Interviewer: The target is a protein-tyrosine-phosphatase from Geodermatophilus: MVPSPHTQPSAAPAHVGPPTVLFVGARDAATSQMAAALLATHAAGRVHALSAGSAPAVRVDPAAVAAMAEVGIDLTTRFPKPLTADAVLVSDVVVTLGGAQPCPVLPGTRYLAWPVEDPSSRDVAGVRPVRDELDRRVRGLLTELG

The starting binder is a 69-residue minibinder: NEPSEGETEEERRRRRRRRVRRIMRFFRKHMDYSEEFLEEIEAVLLRMSEAKWRRFVRNFKEFKRAIEQ

Predicted starting complex, target first:
Amino acid sequence: MVPSPHTQPSAAPAHVGPPTVLFVGARDAATSQMAAALLATHAAGRVHALSAGSAPAVRVDPAAVAAMAEVGIDLTTRFPKPLTADAVLVSDVVVTLGGAQPCPVLPGTRYLAWPVEDPSSRDVAGVRPVRDELDRRVRGLLTELG
Amino acid sequence: NEPSEGETEEERRRRRRRRVRRIMRFFRKHMDYSEEFLEEIEAVLLRMSEAKWRRFVRNFKEFKRAIEQ
Repeated sequence: MVPSPHTQPSAAPAHVGPPTVLFVGARDAATSQMAAALLATHAAGRVHALSAGSAPAVRVDPAAVAAMAEVGIDLTTRFPKPLTADAVLVSDVVVTLGGAQPCPVLPGTRYLAWPVEDPSSRDVAGVRPVRDELDRRVRGLLTELG
Repeated sequence: NEPSEGETEEERRRRRRRRVRRIMRFFRKHMDYSEEFLEEIEAVLLRMSEAKWRRFVRNFKEFKRAIEQ
């Protein structure tokens, strides 16, 4: 559950920073990387996007890099990262991808599960529909976050 | 448990440590977290800002209630 920013009436509120969304995949090499980059791009600084994997790959999938380049988003400096407690605790929303629930549940974080198929081992053509589905879901999430 | 008004910095840190220990006992008893993840949680809870801590404690109360149901 993401708490309301208006819970402290007795003192001047601390500055509330942008919401943080963490995308968790198995390998952090395709879906989570694409979702985080799409969110970051569309949010234009209004939302922080993070990605992580329970068993991170050694690199972002080249097909995902190529598919994202087609829409003007550069993943060449991105790298797969392990899931950490710090990332979850700083996040307001955690989105798990691929239908599995690899992420430990912690207080105060809203959990969503997006059943988006991991395009591992697919070429660019196979990745495009996954990229487009993630784009649709990310835009919906941004509307909800306000 | 809300922090009391007028609490010194040292009293606040001691209160934080006691509450974190209780939270960590709850996590060990009820959640399937690895030891590495538990160590990370504890470190973050001890160092987070007072504002984030108050929010976390509020959310933990609801989380605990949901788990115990």

Where do they meet?

Designer: The binder's three helices gather around a short target helix carrying A85, D86 and L89, and a largely hydrophobic target loop running from P104 to G108. All structures and binding outcomes here are computed, not measured.

Interviewer: With Y33F, F56W and R58S together, does the binder hold on any differently?

Designer: Yes, it is predicted to lose hold. Binder Y33 hydrogen-bonds to the target's V105 backbone, F56 rests on L89 and P107, and R58 has no lasting partner. The mutant has no reliable pose, and no mutation can be singled out.

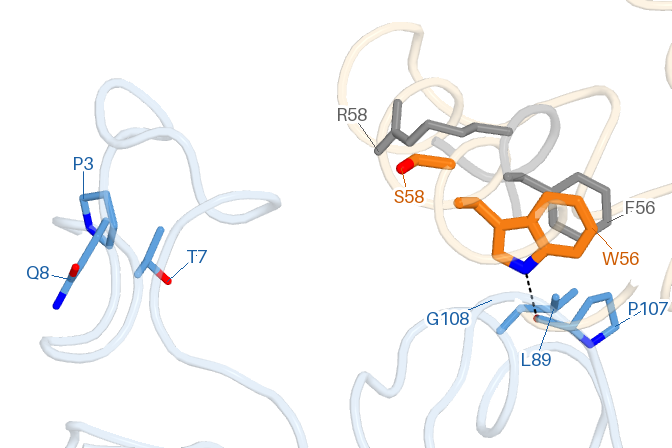
F56W and R58S near target L89, P107 and G108, with old side chains gray, new ones orange and target residues blue. These views use one predicted model apiece and draw its polar contacts as dashes; the discussion ignores those that don't recur across predictions.

Interviewer: Does F37W favour or disfavour binding?

Designer: It strongly favours predicted binding. In the binder's second helix, F37 touches target A85, P104 and L106. Tryptophan gives up L106 but adds L83 and T84, so its broader ring probably bridges the site's two halves better, although binder F63 slips off V105. This becomes the working design.

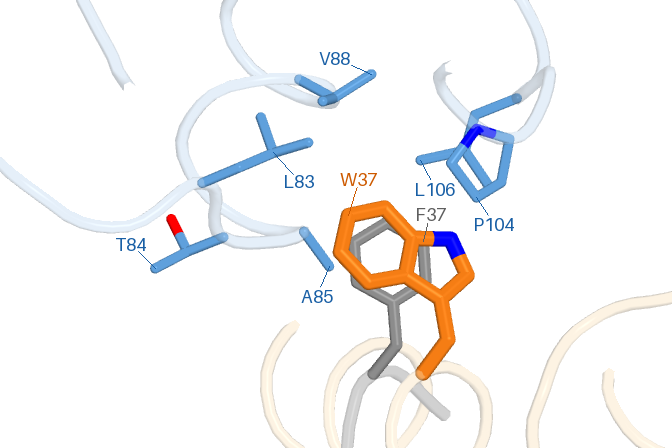
F37W with target L83, T84, A85 and P104.

Interviewer: Would F27L improve on it?

Designer: No, it is a large predicted setback. From the first helix, F27 lies against target P107, while leucine finds no stable contact. Aromatic rings stack well on proline, which may be what leucine lacks.

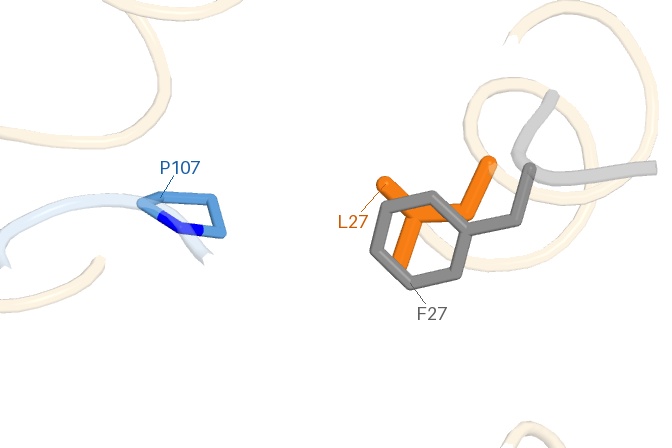
F27L beside target P107.

Interviewer: How does the Y33Q mutant compare?

Designer: It is predicted to bind far more weakly, with no dependable pose. From a binder loop, Y33 covers target P104 and L106 while bonding to the V105 backbone. Glutamine can hydrogen-bond too, but presumably cannot replace the ring.

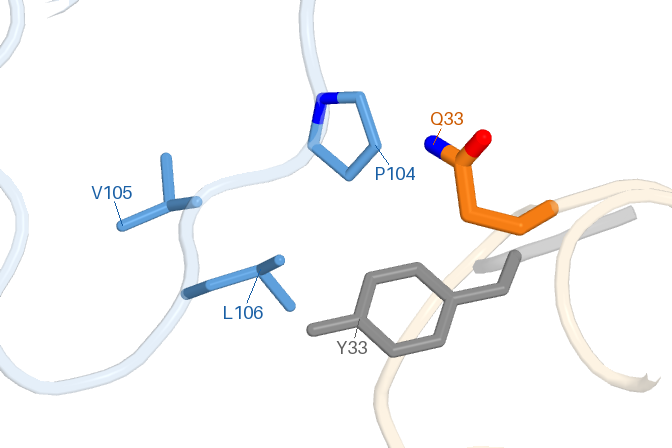
Y33Q with target P104, V105 and L106.

Interviewer: Would you expect I41V to loosen the hold?

Designer: No, the modelled hold tightens. Both side chains touch target L106 from the second helix, but binder W37 now reaches L106 too, and F60 meets P107. Removing a methyl group may let these neighbours settle closer. V41 joins the working design.

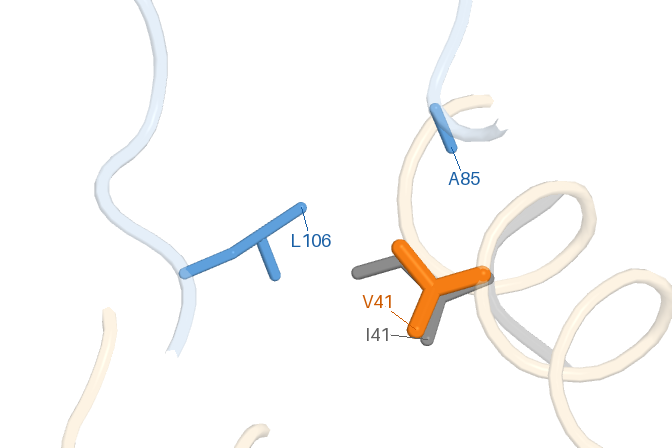
I41V with target A85 and L106.

Interviewer: Does swapping in F63L change the grip?

Designer: Yes, the predicted grip is much weaker. F63, in the third helix, lies along the target's V105 to P107 stretch, whereas leucine reaches only P107. It seems too small to cover the loop.

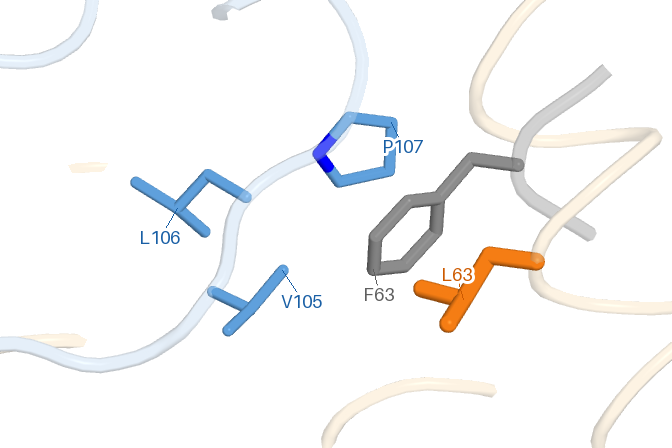
F63L against target V105, L106 and P107.

Interviewer: Comment on E50P.

Designer: It neither favours nor disfavours predicted binding. Neither residue engages the target, and proline is often tolerated near the beginning of a helix, as here in the third. The working design keeps E50.

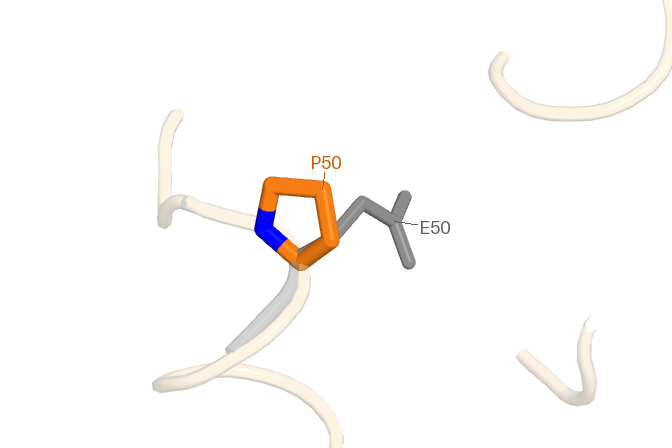
E50P, with the old binder laid onto the new pose and no target residue close enough to draw.

Interviewer: Would V41I, R55Y and F60W together be an improvement?

Designer: No, they are a major predicted setback, leaving no credible pose. Binder V41 touches target L106, R55 forms a salt bridge with D92, and F60 meets P107. Lost charge and added bulk are both plausible causes.

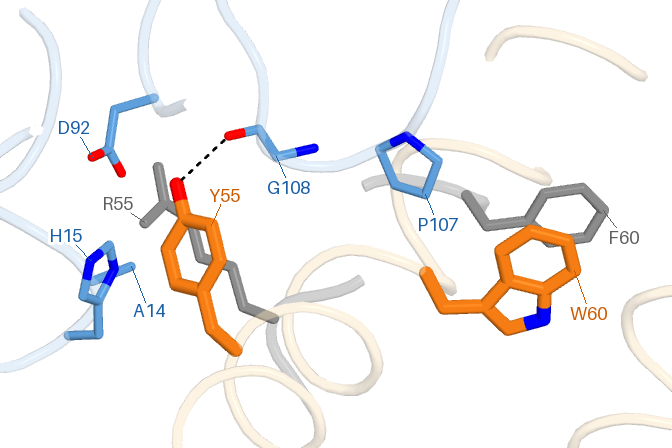
R55Y and F60W near target H15, D92 and P107.

Interviewer: Describe the mutant with F27V, F56Q and F60T.

Designer: Its computed binding is far weaker, and its placement is uncertain. All three phenylalanines touch target P107, and F56 also covers L89. Removing them together probably dismantles the proline's aromatic surroundings, though their individual shares are unknown.

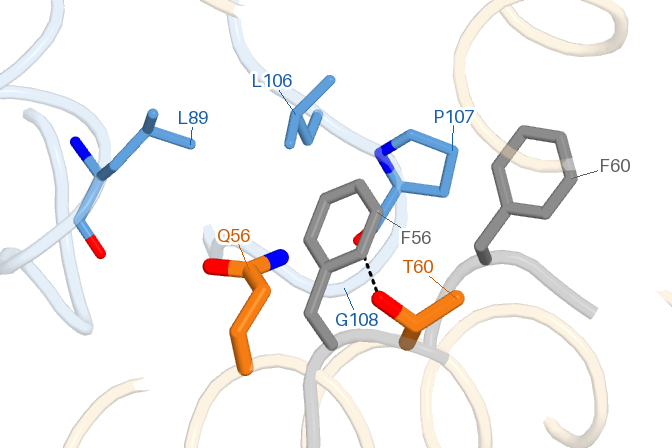
F56Q and F60T near target L89, L106 and P107.

Interviewer: Would F60Y loosen the hold?

Designer: No, the predicted hold is about the same. Either ring rests on target P107 from the third helix, and the hydroxyl finds no partner on the target. F60 stays for this round.

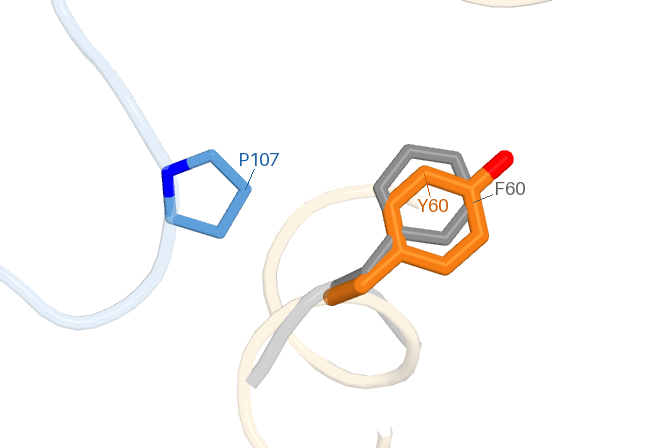
F60Y beside target P107.

Interviewer: Does the binder hold on differently with K52R?

Designer: Yes, it is predicted to hold on better. In the third helix, K52 only grazes target V90. Arginine lies against V90 and forms a salt bridge with D86, which plausibly outweighs binder F60 easing off P107. R52 is carried forward.

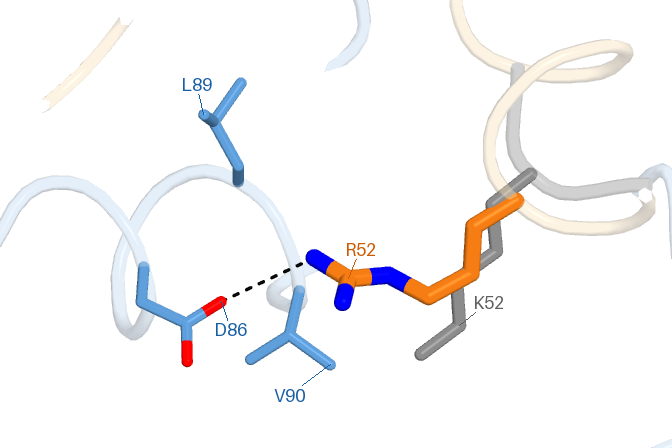
K52R with target D86, L89 and V90.

Interviewer: What does V44I do for binding?

Designer: It strongly disfavours it in the prediction. V44, in the second helix, sits against target D86 and L89. Isoleucine adds A85, but binder R47 loses its salt bridge to D86. Space seems tight here, so an extra contact may mean crowding.

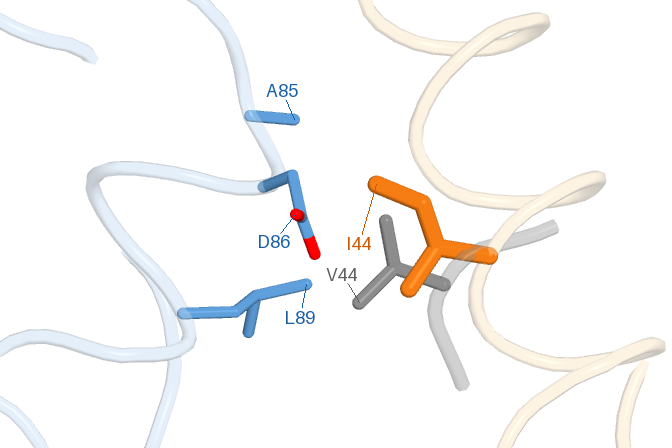
V44I against target A85, D86 and L89.

Interviewer: Would E40T, L45Q and R52E improve the working design?

Designer: No, the predicted setback is large, and no trustworthy pose emerges. Binder E40 bonds to the target's A85 backbone, L45 skims L89, and R52 pairs with D86. Glutamate at 52 could repel D86, but the other mutations may contribute.

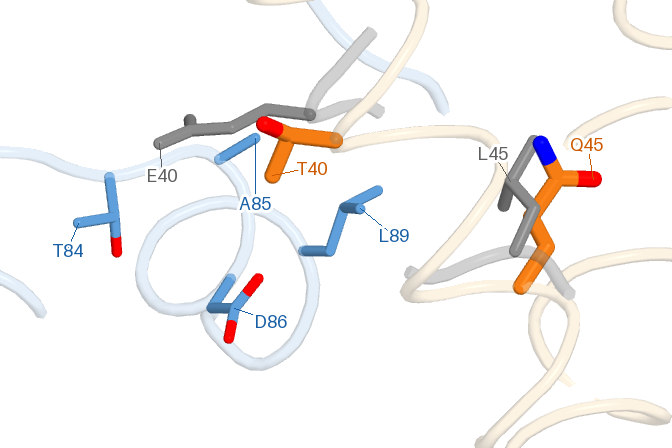
E40T and L45Q near target T84, A85, D86 and L89.

Interviewer: How does the mutant with D32P, W37M and F63M bind?

Designer: Far more weakly, by prediction, and without a convincing pose. Binder D32 has no regular target contact, but W37 spans T84, A85, V88, P104 and L106, and F63 covers L106 and P107. Flexible methionines may replace those rings poorly, and proline could also reshape the binder's loop.

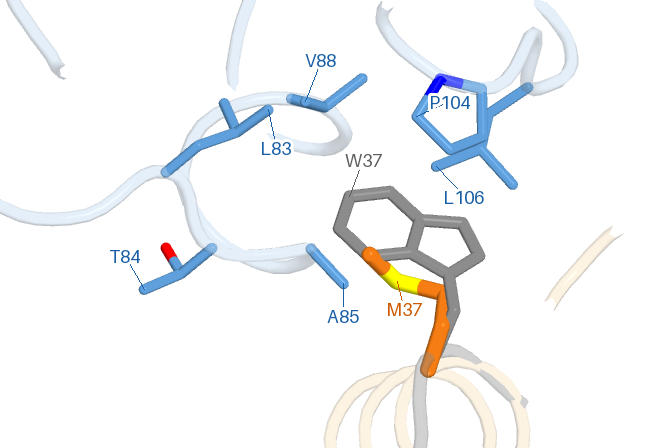
W37M, laid onto the earlier design's pose, with target T84, A85, P104 and L106.

Interviewer: Would you expect E40D, V44S and F60Y together to loosen the hold?

Designer: No, they tighten it in the model. Binder D40 lets go of target T84 but keeps the bond to the A85 backbone. S44 trades valine's packing for a hydrogen bond to D86, and Y60 sits more fully on P107. Binder F27 also gains L106, and V41 gains A85. Shorter side chains may suit the target helix, but the credit belongs to the set, and all three are kept.

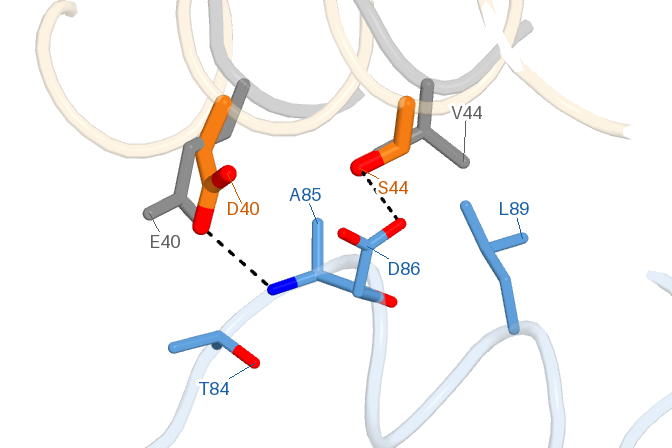
E40D and V44S with target T84, A85, D86 and L89.

Interviewer: Does F27W change how well it holds?

Designer: Yes, the predicted hold weakens. Both rings touch target L106 and P107, and binder S44 even gains a bond to the D86 backbone. The contacts don't explain the decline.

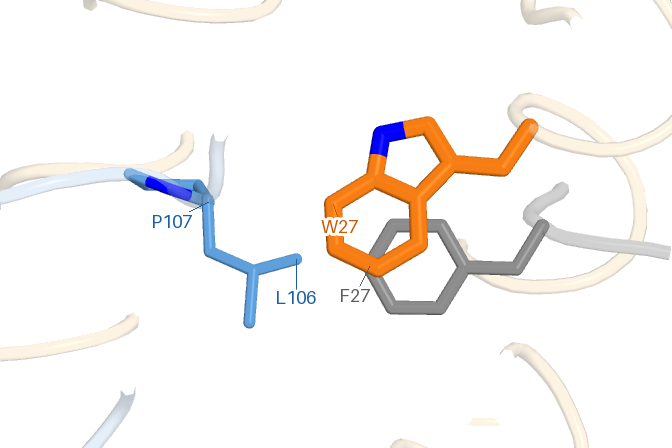
F27W against target L106 and P107.

Interviewer: Does S44R favour or disfavour binding?

Designer: It heavily disfavours predicted binding. Serine hydrogen-bonds to target D86, while the arginine mutant cannot be placed with confidence. Its charge should suit D86, so size is the likelier problem, as with isoleucine.

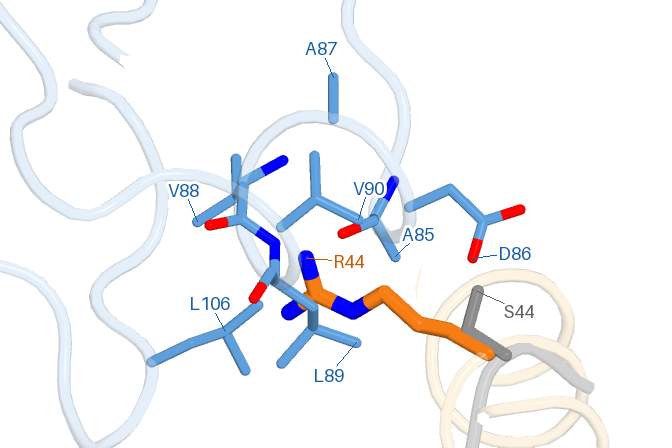
S44R, laid onto the earlier design's pose, near target A85, D86 and L89.

Interviewer: Would Y60F be an improvement?

Designer: No, it is predicted to be a lateral change. Phenylalanine only brushes target P107, binder S44 moves its bond to the D86 backbone, and R47 loses its salt bridge. That suggests neither this bridge nor tyrosine's hydroxyl is essential, and that 40 and 44 drive the earlier gain. Y60 stays.

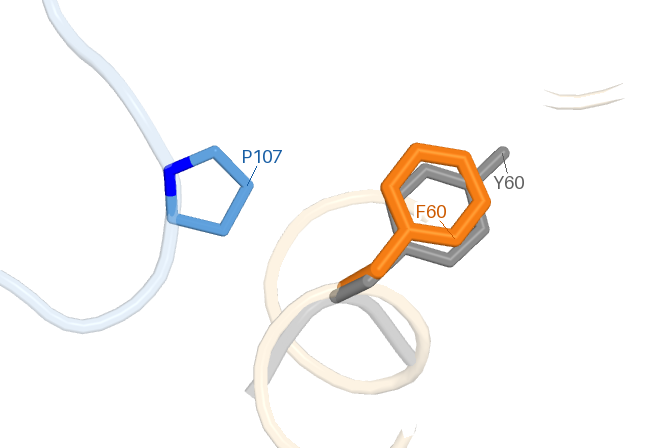
Y60F beside target P107.

Interviewer: Describe the mutant with V41A, R55M and F63W.

Designer: It is modelled as binding far more weakly, in a shifted pose. Binder A41 loses target L106 and hardly reaches A85 or L89. M55 exchanges arginine's bonds to H15 and D92 for contact with T20, H48 and V90. W63 leaves V105 but gains L89 and a bond to the P107 backbone. Meanwhile binder F27 leaves L106 and P107, and Y33 leaves P104. The new contacts apparently fail to compensate, and the blame cannot be divided.

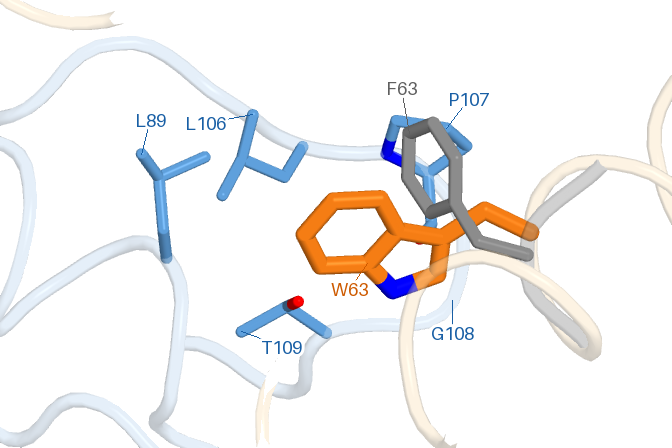
F63W, with the old binder laid onto the new pose, near target L89, L106 and P107.

Interviewer: Which design comes out best?

Designer: The one carrying F37W, E40D, I41V, V44S, K52R and F60Y. It has a confidently modelled interface and is predicted to bind far better than the start: NEPSEGETEEERRRRRRRRVRRIMRFFRKHMDYSEEWLEDVEASLLRMSEARWRRFVRNYKEFKRAIEQ

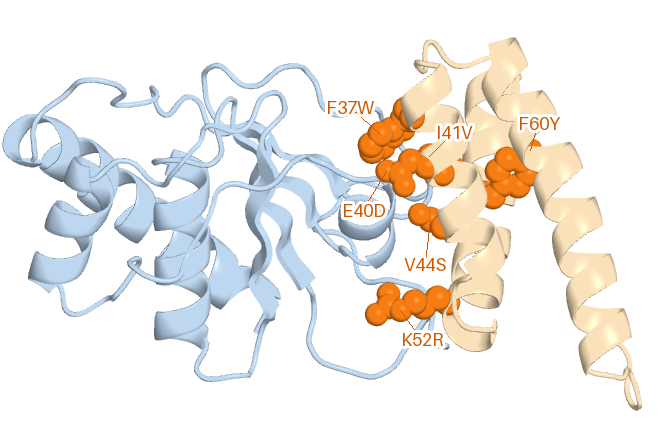
The final complex, with the target pale blue, the binder pale orange and side chains that differ from the start as orange spheres.

Interviewer: What does this target want from a binder?

Designer: The predictions favour aromatic rings around the target's P104 to P107 loop: phenylalanine at binder positions 27 and 63, tyrosine at 33, and tryptophan at 37 reaching across to L83 through A85. Either phenylalanine or tyrosine serves at 60. F56 covers L89 and P107, though it is never changed alone.

Near the target's short helix, they favour compact side chains: valine at 41, and aspartate at 40 with serine at 44, hydrogen-bonding to the A85 backbone and to D86 respectively. Arginine suits 52, although in the final model it touches V90 without its salt bridge. Binder R47 and R55 pair with target D86 and D92, but their individual worth is unproven.

The predictions argue against leucine at 27 or 63, tryptophan at 27, glutamine at 33, and bulky side chains at 44, even one whose charge complements the target.